The starting design is a 118-residue nanobody directed at an Amphi-Trp domain-containing protein from Halobacteria.

Target sequence: MPEEQLFKTEEQSPRAEIARALRDAADQIDSGHVTLASDTAEQRVTVPEQPRFEVELERLTDSDSGEQRYELEYEIRWTQ

Starting nanobody: QVQLQESGGGLVQAGGSLRLSCAASGTISRFGSLGWYRQAPGKERELVAGIYSSGRTEYADSVKSRFTISRDNAKNTVYLQMNSLKPEDTAVYYCAASLAATPSPAYWGQGTQVTVSS

Computed backbone of the complex, before any changes:
Amino acid sequence: MPEEQLFKTEEQSPRAEIARALRDAADQIDSGHVTLASDTAEQRVTVPEQPRFEVELERLTDSDSGEQRYELEYEIRWTQ
Amino acid sequence: QVQLQESGGGLVQAGGSLRLSCAASGTISRFGSLGWYRQAPGKERELVAGIYSSGRTEYADSVKSRFTISRDNAKNTVYLQMNSLKPEDTAVYYCAASLAATPSPAYWGQGTQVTVSS
């Protein structure tokens, strides 16, 4: 399926600030209505009552340097 | 653009109370949270109290039970009621707002000085 990116933010942040952002997200998900906002964009999303929730941890190893990068993902998916 | 303006700071004796106000220009619906930070000389800025869009609140351990954060949506204003003040509470207090989905506070006030004398 083609992918359309409707909203994206990315920043390096202290762990405590990330946790506060996730607490906000959790409250919004519980209400069923999520606002995503940045300096340049805003999206309002309705989350259904029973979405699919996936948690994934990946490790990527650079074959040349041996450097390891980790990705921790929390994904909420549904169809409309 | 959103602007945040603090008021209510000043000099108070230990054991006293102050109420800080933070007025926001424009709607606060884009914020995931609003909060109060403080910075004493030679120290890093620290979160004192926060209020989420849900109404849920949080506090630094050092101010728990003494400080209360609240908001008035009709006035676009957030308050910090500070009771039982101690000299250790002396700092510049900043109002800050984080946009929804963005961890770092996007908007900061200019700060208001709170000085607690013994």

All structures, and all gains, losses and ties in binding, are computed rather than measured. Numbering is sequential along each chain, not by an antibody scheme, and every substitution is in the binder.

The binder's CDR2 faces a charged target helix: Y52, S53, S54, R56 and E58 meet target R20, R23, D24 and D27. CDR3 runs beside target T35 to S38 and sets P103 against target E11, S13, E17, I18 and A21. In CDR1, R30 forms a salt bridge with target E42.

## Candidate 1

Y52->N leaves predicted binding about the same. The CDR2 tyrosine rests against target R23 and D24, whereas asparagine gives up R23 and hydrogen-bonds to D24 and D27. Binder Y37 and S54 lose their hydrogen bonds to the target, so gains and losses may cancel. The starting design remains the running best.

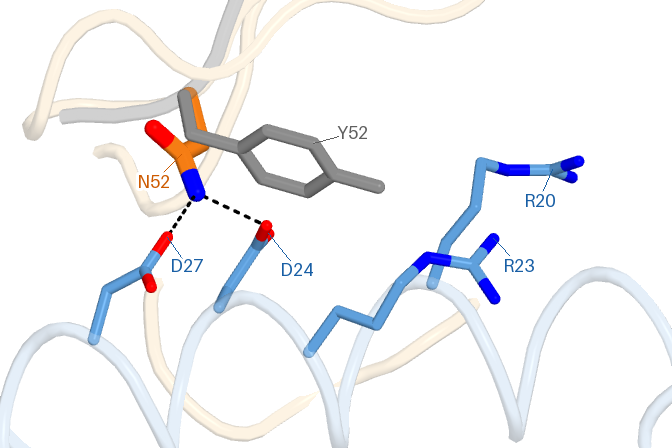
Y52->N is shown with the old side chain in gray, the new in orange, and target R20, R23, D24 and D27 in blue. These views use one predicted model apiece and draw its polar contacts as dashes; only those that persist from model to model count as bonds in the text.

## Candidate 2

With S33->L and L99->Y, predicted affinity increases greatly. In CDR1, leucine lies against target R20, where serine had no stable contact. In CDR3, tyrosine keeps the contacts with target A37 and S38 and adds packing and a hydrogen bond to D39, which binder Y107 now also bonds. Both larger side chains plausibly bury more surface, though their contributions cannot be separated. Both are carried forward.

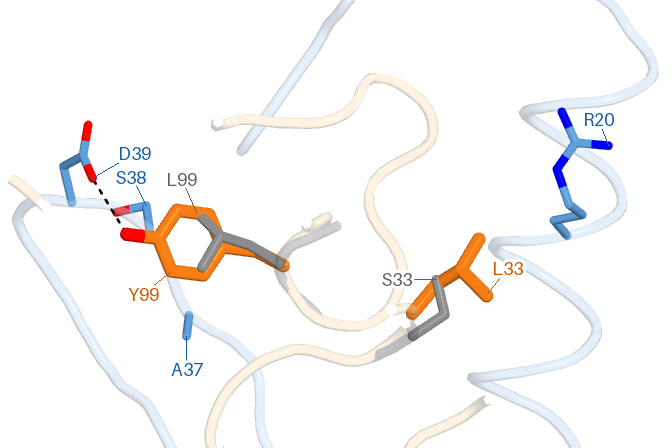
L99->Y and S33->L are shown with target R20, A37, S38 and D39.

## Candidate 3

G32->D with Y107->L has a strongly negative predicted effect. Aspartate replaces a CDR1 glycine beside target D24, bringing two negative charges together, and binder S53 loses its hydrogen bond to D24. In CDR3, leucine cannot keep the tyrosine's hydrogen bond to target D39. Repulsion and lost bonds may both contribute.

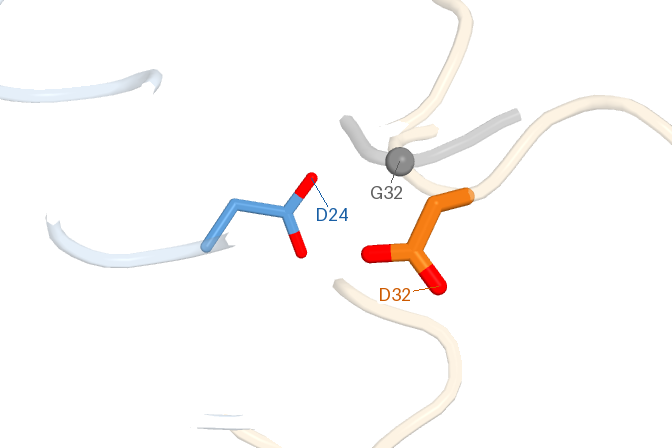
G32->D is shown beside target D24.

## Candidate 4

Y99->F is about neutral for predicted affinity. Phenylalanine covers the same target residues, A37, S38 and D39, without the hydrogen bond to D39. This suggests that the ring matters more than its hydroxyl. The running best keeps Y99.

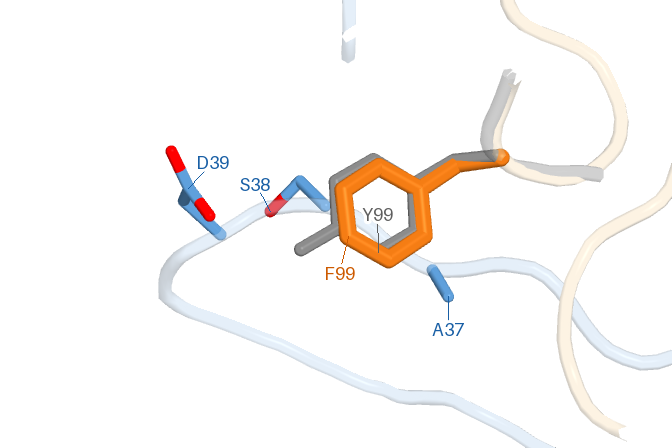
Y99->F is shown with target A37, S38 and D39.

## Candidate 5

Y99->L and A100->L together make predicted binding much weaker. Leucine at 99 loses contact with target A37 and the hydrogen bond to D39. Leucine at 100 packs against target T35, which alanine only grazed, and makes a backbone hydrogen bond with A37. Loss of the aromatic ring would fit the earlier candidates, but bulk at 100 may also be costly.

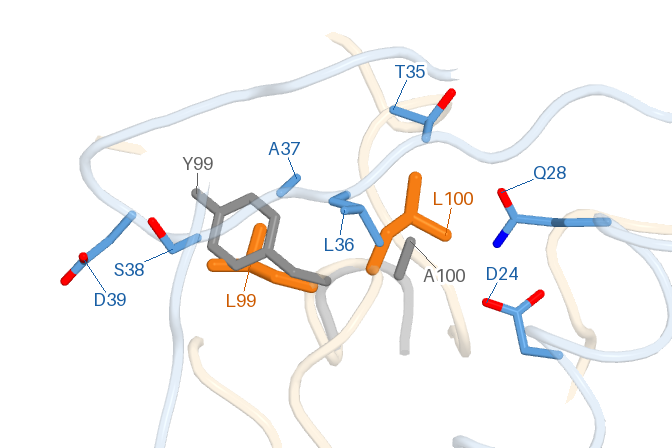
Y99->L and A100->L are shown with target D24, Q28 and T35 to D39.

## Candidate 6

For P103->K with Y107->G, predicted affinity decreases sharply. The binder cannot be placed reliably, so its new contacts are unknown. The substitutions remove a rigid proline seated among target E11, S13, E17, I18 and A21, and a tyrosine bonded to target D39. Either loss could unsettle CDR3.

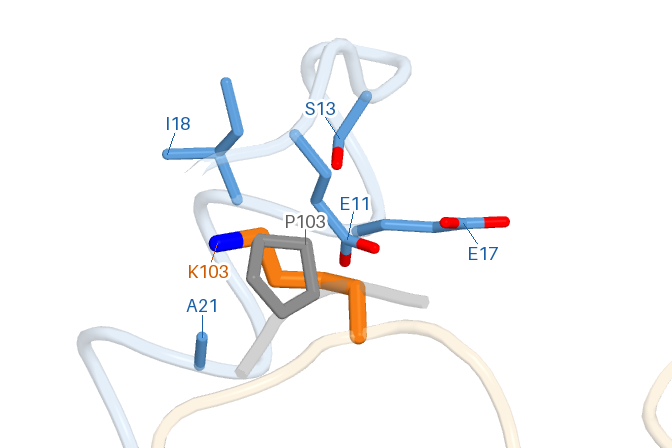
P103->K is shown with target E11, S13, E17, I18 and A21.

## Candidate 7

T102->I has a positive predicted effect. Threonine at this CDR3 position only brushes target T9, E11 and A37, while isoleucine packs against target T9 and S38. The larger, nonpolar side chain probably fills the space better while keeping threonine's branched shape. I102 joins the running best.

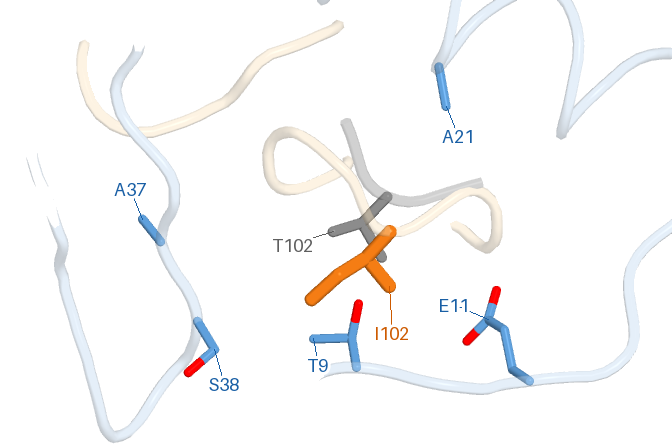
T102->I is shown with target T9, E11, A21, A37 and S38.

## Candidate 8

Combining R30->K, A101->L and I102->T gives much weaker predicted binding. Lysine loses the salt bridge to target E42. Leucine reaches target A25 and L36, but the backbone hydrogen bond from position 101 to target T9 disappears. Threonine surrenders the packing just gained, which probably explains part of the decline.

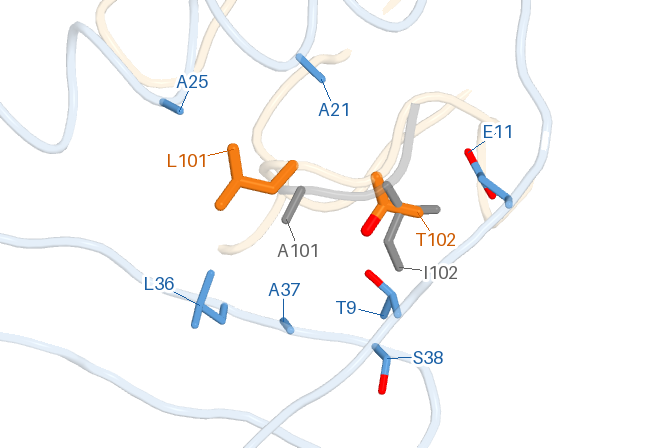
I102->T and A101->L are shown with target residues including T9, A25, L36 and S38.

## Candidate 9

The predicted effect of G32->H, E58->Q and P103->I is strongly negative. No dependable bound arrangement emerges. Histidine adds bulk where glycine skirted target D24, glutamine removes the charge that paired with target R23, and isoleucine replaces the closely fitted proline. Any of these could be responsible.

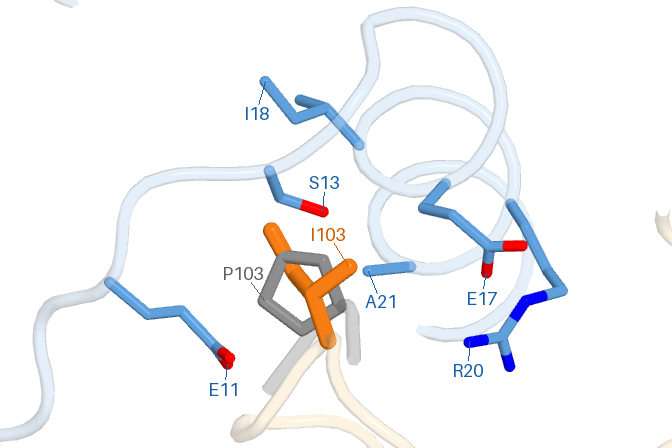
P103->I is shown with target E11, S13, E17, I18, R20 and A21.

## Candidate 10

R56->D and A101->E greatly decrease predicted affinity. In CDR2, a salt bridge to target D27 gives way to a likely repulsive pair of acids. Glutamate at 101 touches target A25 and hydrogen-bonds to Q28, but the backbone bond to target T9 is lost. Binder Y99 and I102 also lose some packing, so both loops may suffer.

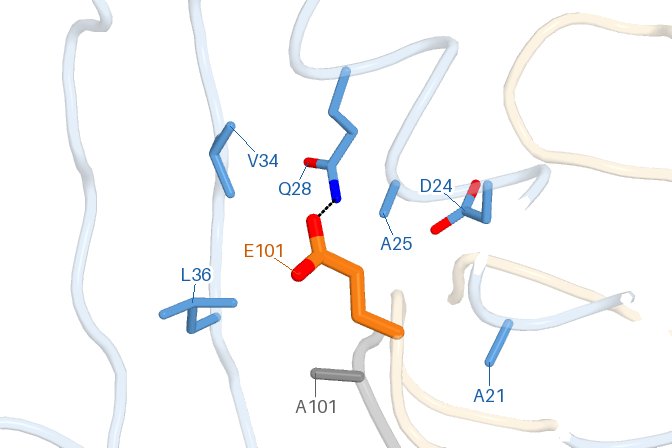
A101->E is shown with target A21, D24, A25, Q28, V34 and L36.

## Candidate 11

With S53->A, A101->L and I102->P, predicted binding is far weaker. The modelled complex is too uncertain to assign contacts. Alanine lacks the hydroxyl that bonded target D24, while leucine and proline may distort the CDR3 segment that met target T9 and S38.

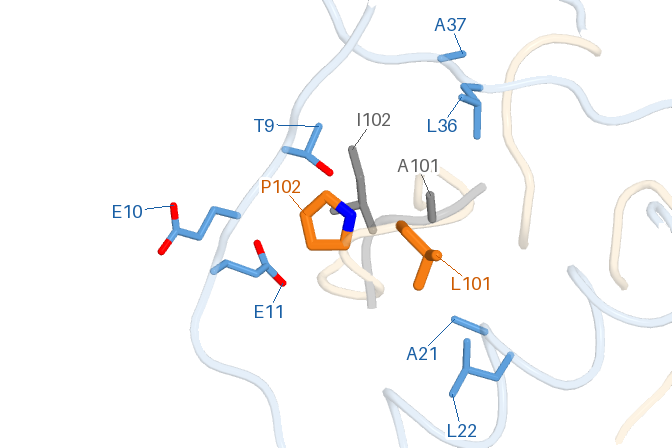
I102->P and A101->L are shown with target residues including T9, E11, A21 and L36.

## Candidate 12

R56->F alone produces a large decrease in predicted affinity. Arginine formed a salt bridge with target D27, and the phenylalanine variant has no reliable placement. Since neither an acid nor an aromatic ring has fared well here, the positive charge is probably important.

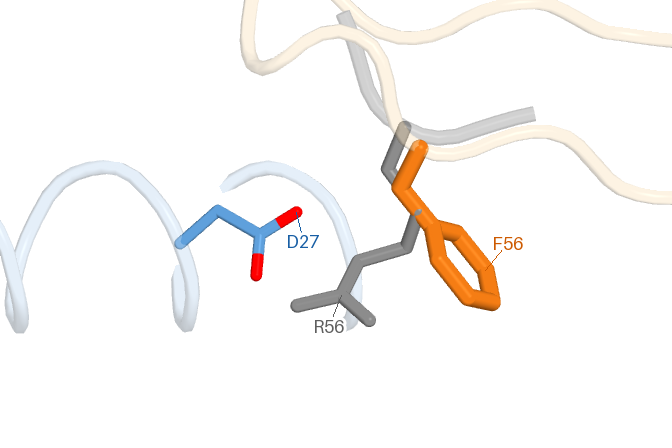
R56->F is shown beside target D27.

## Candidate 13

L33->F paired with P103->I makes predicted binding much weaker. Phenylalanine meets target R20 as leucine did. Isoleucine retains most of proline's contacts and adds a backbone hydrogen bond to target E11, but loses target A21. These modest shifts do not readily explain so large a drop; proline's restraint on the loop may matter.

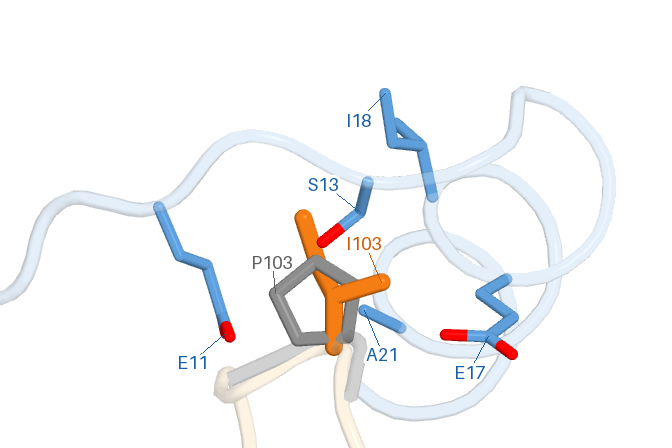
P103->I is shown with target E11, S13, E17, I18 and A21.

## Candidate 14

P105->Y has a large negative predicted effect. This CDR3 proline lightly touches target E17, and tyrosine just reaches target E11, while binder S104 gains a hydrogen bond to target S13. The contacts do not account for the result, which may reflect a role for proline in loop shape.

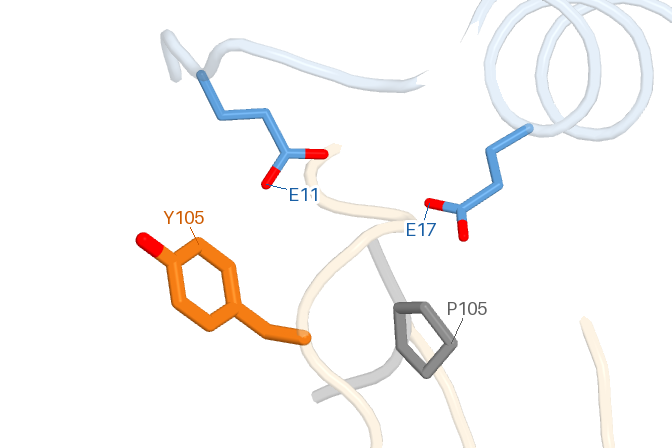
P105->Y is shown with target E11 and E17.

## Candidate 15

With R30->K, S54->A and S98->T, predicted binding is stronger. Lysine gives up the salt bridge to target E42, and alanine stays against target D27 without serine's hydrogen bond. Neither residue at CDR3 position 98 contacts the target consistently. Binder S53 gains a backbone hydrogen bond to target D24, perhaps reflecting a better-seated CDR2, but the cause of the gain is unclear. All three substitutions are carried forward.

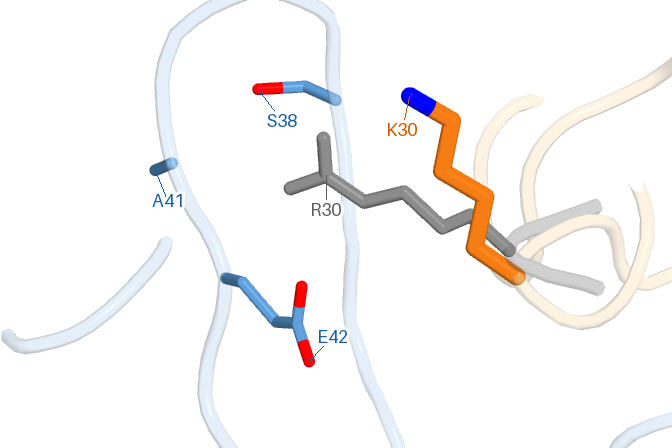
R30->K is shown with target S38, A41 and E42.

## Candidate 16

After G32->E and A101->S, predicted affinity decreases steeply. Glutamate presses a like charge against target D24, which glycine scarcely touched, and position 101 loses its backbone hydrogen bond to target T9. Binder Y52 loses its hold on target R23, and binder S53 its backbone bond to D24. Repulsion would fit candidate 3, although neither candidate isolates it.

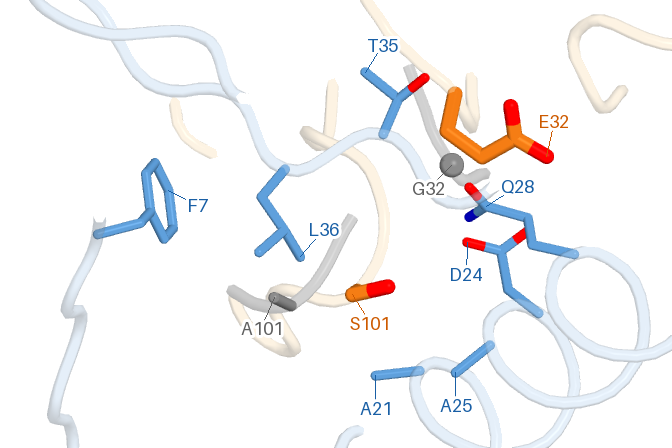
A101->S and G32->E are shown with target residues including A21, D24, T35 and L36.

## The overall best design

Candidate 15 is the overall best, carrying R30->K, S33->L, S54->A, S98->T, L99->Y and T102->I. Its predicted binding is much stronger than that of the starting design, and its interface is modelled with moderate confidence.

Final sequence: QVQLQESGGGLVQAGGSLRLSCAASGTISKFGLLGWYRQAPGKERELVAGIYSAGRTEYADSVKSRFTISRDNAKNTVYLQMNSLKPEDTAVYYCAATYAAIPSPAYWGQGTQVTVSS

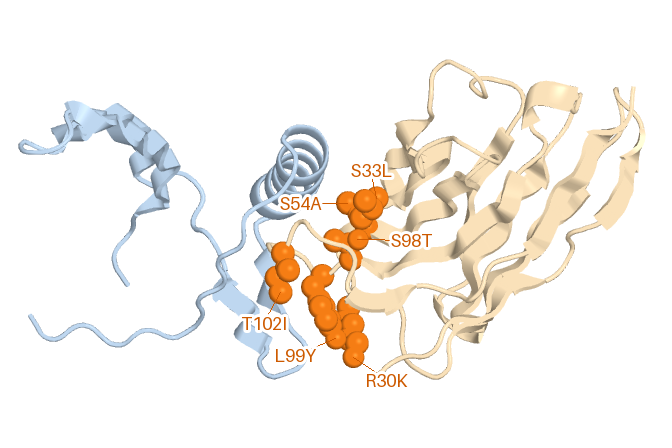
The final complex is shown with the target in pale blue, the binder in pale orange, and side chains that differ from the start as orange spheres.

## What the predictions favor

Along the target helix, the predictions favor complementary charges: binder R56 opposite target D27, and binder E58 opposite target R20 and R23. Binder S53 hydrogen-bonds to target D24, while binder L33, L47 and Y52 pack around R20. Position 52 also tolerates asparagine.

In CDR3, they favor an aromatic ring at 99 against target A37 to D39, and a branched, nonpolar isoleucine at 102 against target T9 and S38. The best design also keeps small alanines at 100 and 101, prolines at 103 and 105, and hydrogen bonds from S104 and Y107 to target E11 and D39, respectively.

The clearest changes to avoid are aromatic replacements of binder R56 or P105. Acids at binder 32 or 56, larger residues at 101, and replacement of P103 or Y107 also accompany weaker predicted binding, though that evidence comes only from combined substitutions.